# Editing a nanobody against kynurenine formamidase

The starting design was a 114-residue nanobody modelled against kynurenine formamidase from Tuberaceae. Every structure and binding effect described here was computed, and none was measured.

Target sequence: MTTTLKPPQELPYGSAHPLQSLDLYHQNLDPNTYWVIFIHGGAWRDPKMTKSSGHPLICSLLSKYPHLNAASINYRLSPHPCYPSNGNVARHPNHIDDVRLALSFLQERYSMKREKSVLVGHSAGAYMAFQIDAGCGAAAAAVVGVEGVYHLGKLVEEYADYEEFVGGAFGEGWKGVDEEVLVEVEDGRDGGGRVVLVHSSQDGLLSFGQSKYWAGVLRGRGRVVREVYDVVGNHNEVLEGAELVEVVEEELKGLEVEAGKGN

Starting nanobody: QVQLVETGGGLVQPGGSLRLSCTASGFTIIYSNMTWYRQAPGKQRELVAVIRFGGGRTNYTDSVRGRFTISRDNTKNMVYLQMNSLKPEDTAVYYCNVDDSPSWGQGTQVTVSS

Residues are numbered sequentially along each chain, without an antibody numbering scheme. The binder's CDR1 reached the target loop at Pro81 and Cys82, while CDR2 lay against the helix bearing target Asp161 and Tyr162. CDR3 met the target loops around Gly204 and Asn234. The framework also took part, with hydrogen bonds to target Gln202 and a salt bridge from binder Arg45 to target Glu237. This design served as the first lead.

## Arg52→Ile/Asp99→Phe

Edited by Arg52→Ile/Asp99→Phe, the binder was predicted to bind much less strongly, and it could not be placed reliably. Binder Arg52 had hydrogen-bonded to target Tyr162 and the Leu205 backbone, which an isoleucine side chain cannot do. Binder Asp99 had only grazed the target. The starting design remained the current lead.

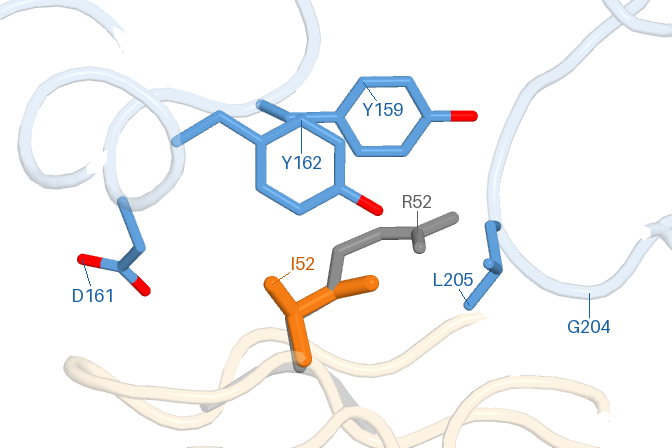
Arg52→Ile near target Tyr159, Tyr162 and Leu205, with the old side chain gray, the new one orange and target residues blue. Here and below, any dashes link polar atoms that lie close in one sampled model; only those that persist from model to model count as bonds in the text.

## Asp100→Ser/Ser101→Thr

For Asp100→Ser/Ser101→Thr, the prediction was a large loss of affinity, with no dependable binding position. Binder Asp100 had hydrogen-bonded to the backbone of target Gly204 and His235, and the main chain of binder Ser101 to target Asn234. Serine may be too short to replace the aspartate, although neither edit was tested alone. Both were dropped.

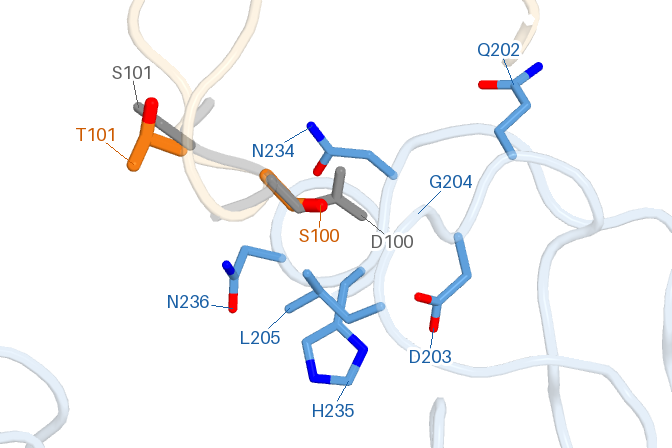
Asp100→Ser/Ser101→Thr laid onto the earlier pose, near target Gly204, Asn234 and His235.

## Ser32→Tyr/Asn59→Gln

The model indicated that Ser32→Tyr/Asn59→Gln strengthened the interface. In CDR1, Ser32 had made no lasting contact, whereas the tyrosine rested against target His80 and Cys82, plausibly because its ring could span the gap. Binder Gln59, like the asparagine, only brushed target Tyr159. Binder Phe53 also gained contact with target Glu164, while binder Tyr37 lost target Asn234. The pair was carried forward as the current lead.

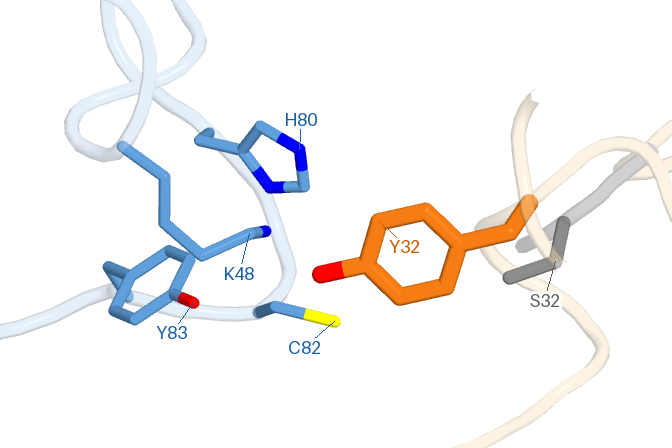
Ser32→Tyr beside target Lys48, His80, Cys82 and Tyr83.

## Asn33→Lys/Ser101→Phe

Introducing Asn33→Lys/Ser101→Phe sharply decreased predicted affinity and left the binder's placement uncertain. Binder Asn33 had hydrogen-bonded to target Tyr162 and touched Leu205. A long, charged lysine may fit poorly there, or phenylalanine may crowd CDR3 near target Asn234. The mutant was set aside.

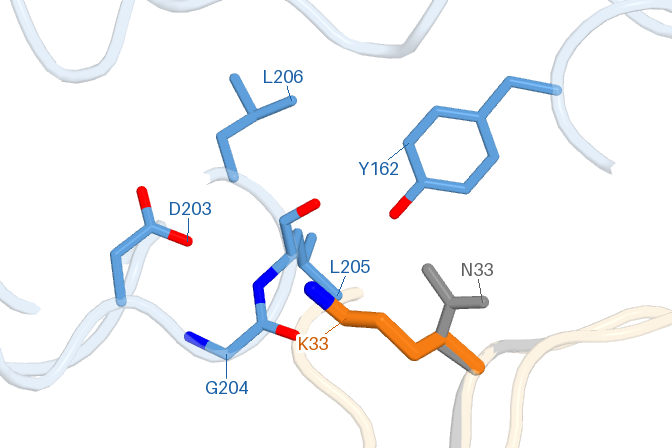
Asn33→Lys laid onto the earlier pose, near target Tyr162, Asp203 and Leu205.

## Asn33→Asp/Arg57→Leu

With Asn33→Asp/Arg57→Leu, the binder was expected to bind far more weakly, and no convincing complex emerged. Aspartate kept the size of binder Asn33 but exchanged its amide donor for a negative charge. Leucine removed the charge behind the salt bridge from binder Arg57 to target Asp161. Either change could have been responsible, and neither was kept.

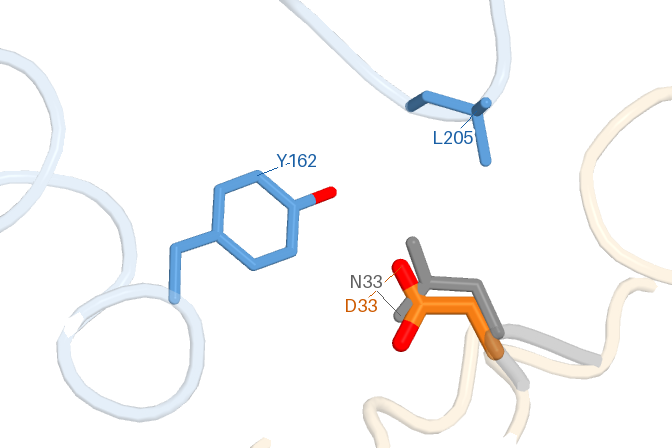
Asn33→Asp laid onto the earlier pose, beside target Tyr162 and Leu205.

## Arg52→Asn

Arg52→Asn alone greatly weakened predicted affinity, leaving no trustworthy pose. In the current lead, this CDR2 arginine lay along target Tyr159, Asp161 and Tyr162 and hydrogen-bonded to Tyr162 and the backbone of Gly204 and Leu205. Polarity alone was evidently insufficient, and linking the target's helix to its loop probably needed arginine's reach and guanidinium group. The arginine stayed.

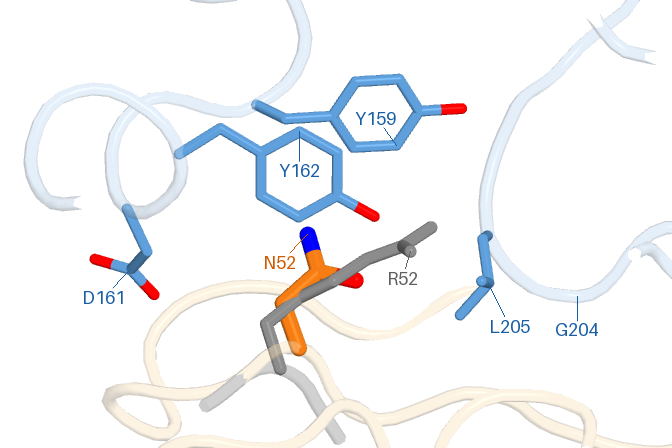
Arg52→Asn among target Tyr159, Asp161, Tyr162, Gly204 and Leu205.

## Tyr32→Ile/Arg52→Ile

In the model, Tyr32→Ile/Arg52→Ile severely weakened the interface, and the binding position was again unresolved. The edits removed the binder's ring beside target His80 and Cys82 as well as its bridging arginine. Because replacing Arg52 alone had been so costly, this mutant said little about position 32. It was discarded.

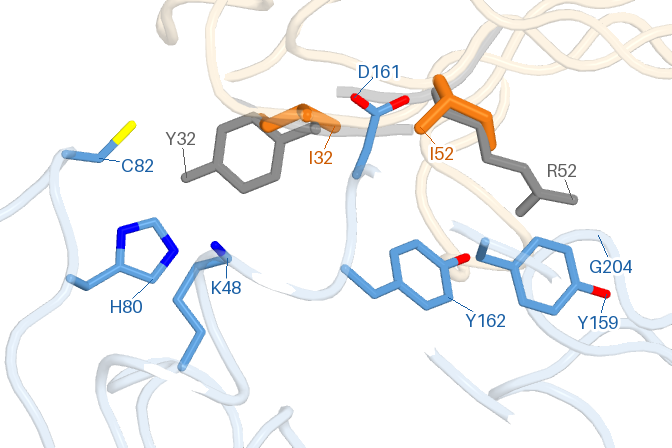
Tyr32→Ile/Arg52→Ile laid onto the earlier pose, near target His80, Cys82, Tyr159 and Tyr162.

## Pro102→Thr

Introducing Pro102→Thr increased computed affinity. The CDR3 proline had touched target Glu237, and threonine kept that contact while extending to Asn236. A small polar side chain with a freer backbone may suit this polar stretch of helix. Binder Arg57 also settled against target Asp161. This mutant became the current lead.

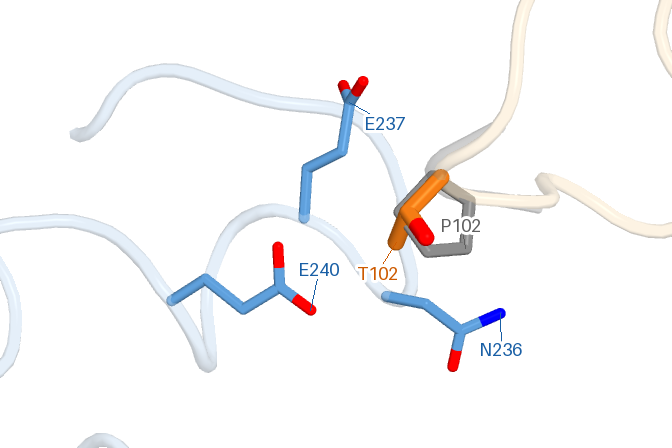
Pro102→Thr beside target Asn236, Glu237 and Glu240.

## Gly56→Lys

Carrying Gly56→Lys, the binder was predicted to bind much less strongly. The glycine had only skimmed target Asp161, and lysine found no stable partner despite its complementary charge. Binder Gly55 and Arg57 lost their backbone hydrogen bonds to Asp161, and the Arg57 salt bridge disappeared. This CDR2 turn probably depended on a shape that glycine adopts easily. The edit was not kept.

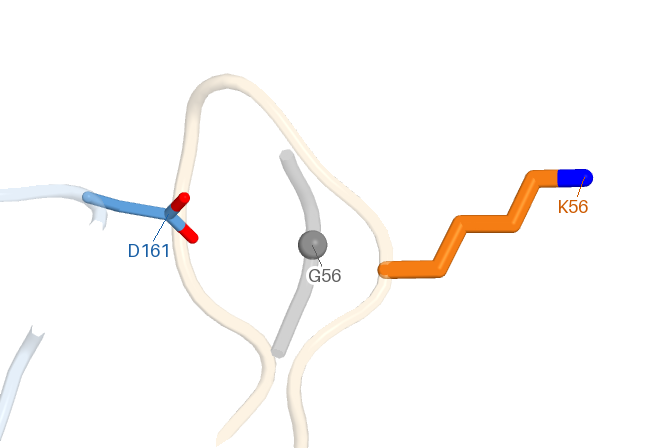
Gly56→Lys near target Asp161.

## Phe53→Asn/Ser101→Asn

The prediction for Phe53→Asn/Ser101→Asn was much weaker affinity, without a reliable pose. Binder Phe53 had covered target Asp161, Tyr162, Glu164 and Phe165, a partly aromatic surface that a small amide would be expected to cover poorly. The CDR3 edit near target Asn234 may also have contributed. The current lead was unchanged.

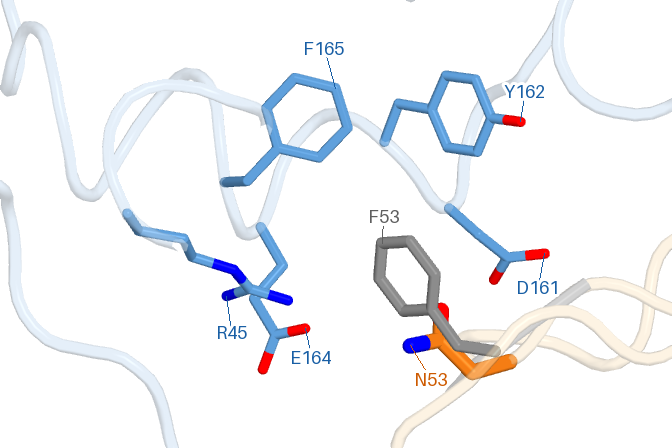
Phe53→Asn laid onto the earlier pose, near target Tyr162, Glu164 and Phe165.

## Phe53→Tyr

According to the model, Phe53→Tyr greatly weakened the interface. Tyrosine formed a hydrogen bond to target Glu164 but gave up the phenylalanine's close fit along the helix, including Tyr162 and Phe165. Accommodating the hydroxyl probably displaced the ring, and the new bond did not compensate. The edit was dropped.

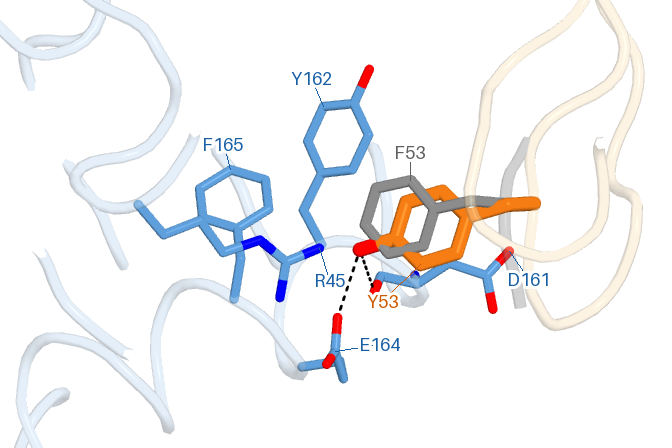
Phe53→Tyr beside target Asp161, Tyr162, Glu164 and Phe165.

## Tyr31→Trp/Asp100→Glu

Introducing Tyr31→Trp/Asp100→Glu lowered predicted affinity by a wide margin. Yet tryptophan still met target Pro81 and Cys82, and glutamate reproduced the aspartate's contacts, including its proximity to the like-charged target Asp203. Binder Phe53 lost target Glu164, and binder Arg57 fitted less closely against target Asp161. These small shifts did not explain so large an effect. Neither edit was retained.

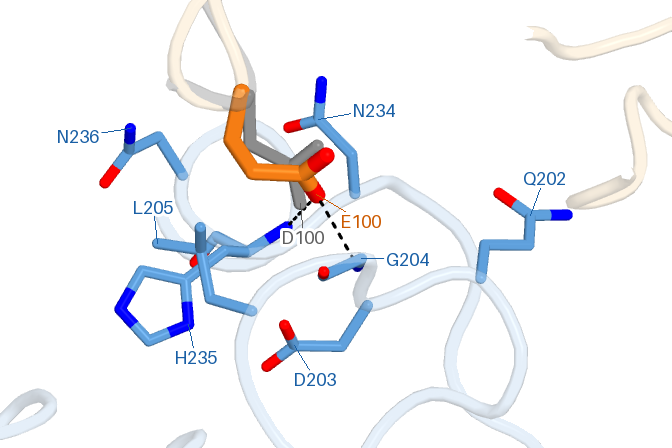
Asp100→Glu among target Asp203, Gly204, Asn234 and His235.

## Thr28→Pro/Phe53→Leu

Edited by Thr28→Pro/Phe53→Leu, the binder was predicted to bind more strongly. In CDR1, proline reached target Cys82, where threonine had made no persistent contact. Leucine gave up target Asp161 but held Tyr162, Glu164 and Phe165, suggesting that a nonpolar side chain could serve without a ring. Binder Gly56 gained a backbone hydrogen bond to target Asp161. The gain could not be assigned to either edit, and both entered the current lead.

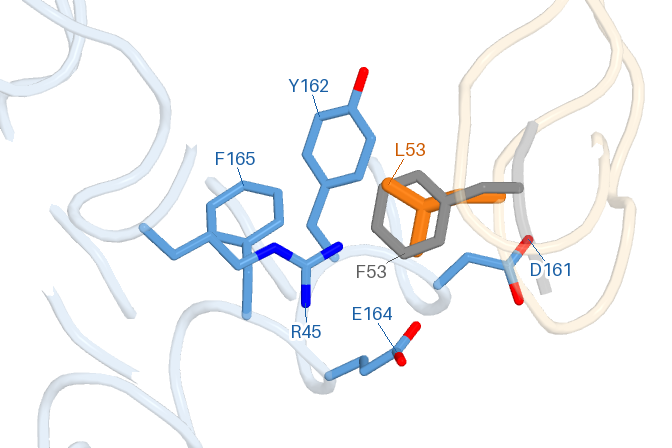
Phe53→Leu beside target Tyr162, Glu164 and Phe165.

## Asp99→Val

For Asp99→Val, computed affinity fell steeply. The CDR3 aspartate had sat near the like-charged target Asp46 and made a backbone hydrogen bond to target Asn236. Valine removed that charge and touched target Gly204 and Leu205, but the bond was lost. Binder Pro28 and Tyr32 also left the target's Cys82 loop, suggesting that position 99 helped to position CDR1. The aspartate stayed.

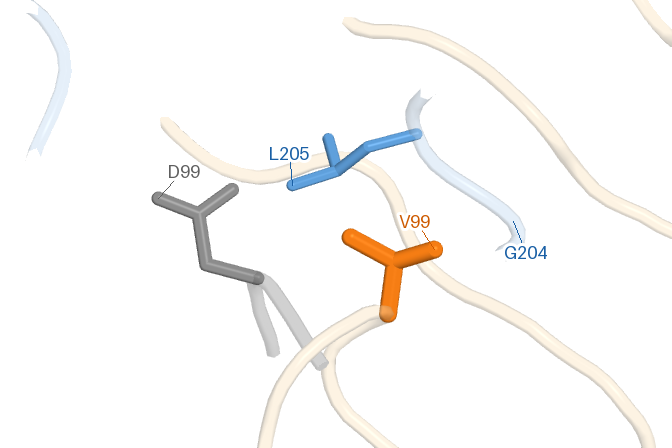
Asp99→Val beside target Gly204 and Leu205.

## Tyr31→His

The model indicated that Tyr31→His left the interface about as strong as before. Histidine lay against target Pro81 and Cys82 as tyrosine had, so a smaller ring appeared sufficient. In the framework, hydrogen bonding to target Gln202 shifted from binder Gln44 and Arg45 to the Leu47 backbone. The current lead was retained.

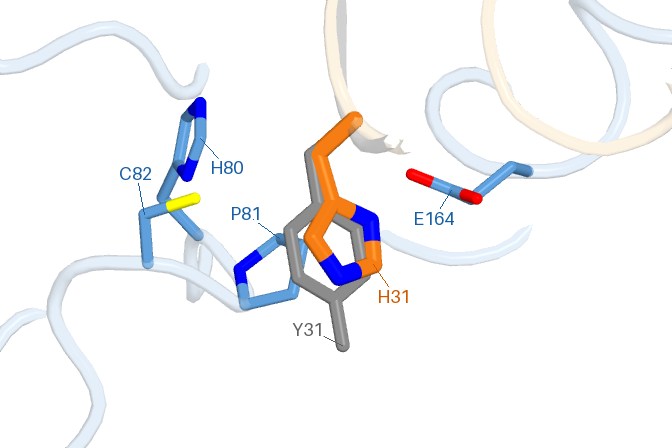
Tyr31→His near target His80, Pro81 and Cys82.

## Gly56→Thr/Asp99→Gly

Introducing Gly56→Thr/Asp99→Gly greatly decreased predicted affinity. Binder Gly99 kept the backbone hydrogen bond to target Asn236, but binder Thr56 lost the one to target Asp161. Binder Arg52 gave up its bond to target Tyr162 and gained one to the Glu158 backbone, while binder Tyr32 left target His80. Both positions had been sensitive to single edits, so either could have contributed. The pair was not adopted.

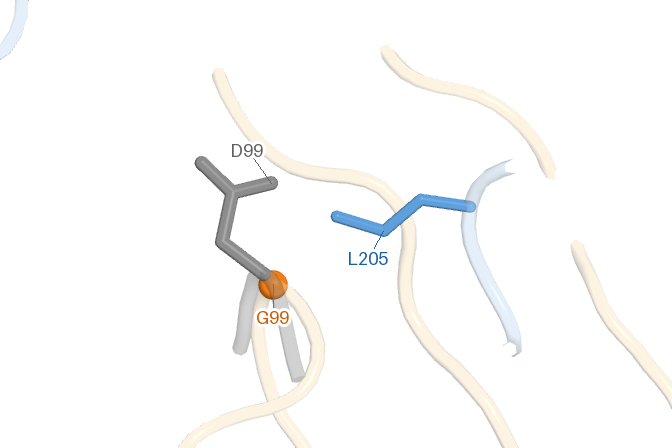
Asp99→Gly near target Leu205.

## The final design

The best design carried Thr28→Pro/Ser32→Tyr/Phe53→Leu/Asn59→Gln/Pro102→Thr. It was predicted to bind far more strongly than the start, with a confidently modelled interface.

Final nanobody: QVQLVETGGGLVQPGGSLRLSCTASGFPIIYYNMTWYRQAPGKQRELVAVIRLGGGRTQYTDSVRGRFTISRDNTKNMVYLQMNSLKPEDTAVYYCNVDDSTSWGQGTQVTVSS

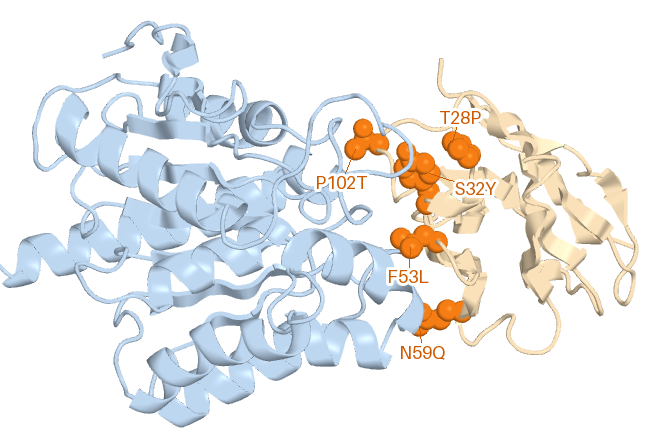
The final complex, with the target pale blue, the binder pale orange and side chains that differ from the start shown as orange spheres.

## What the predictions favored

At the target's Asp161–Phe165 helix, the predictions favored Arg52 as a bridge to the Gly204 loop, a nonpolar leucine or phenylalanine at binder position 53, and glycine at 56. Binder Asn33 and Arg57 supplied a hydrogen bond and a salt bridge there, although neither was tested alone.

At the target's His80–Cys82 loop, the favored designs offered a tyrosine or histidine ring at binder position 31, with Tyr32 and Pro28 adding coverage, each introduced as part of a pair. Around target Asn234–Glu237, they kept binder Asp99, Asp100 and Ser101, and benefited from the small polar Thr102. Framework Tyr37, Gln44, Arg45 and Trp104, which were never edited, supplied polar contacts around target Gln202 and Glu237.

The predictions argued against shortening binder Arg52, putting a polar group at 53, adding a side chain at 56, or removing Asp99 merely because a target acid lay nearby. A new hydrogen bond or nonpolar contact was not favored when it came at the cost of the existing fit.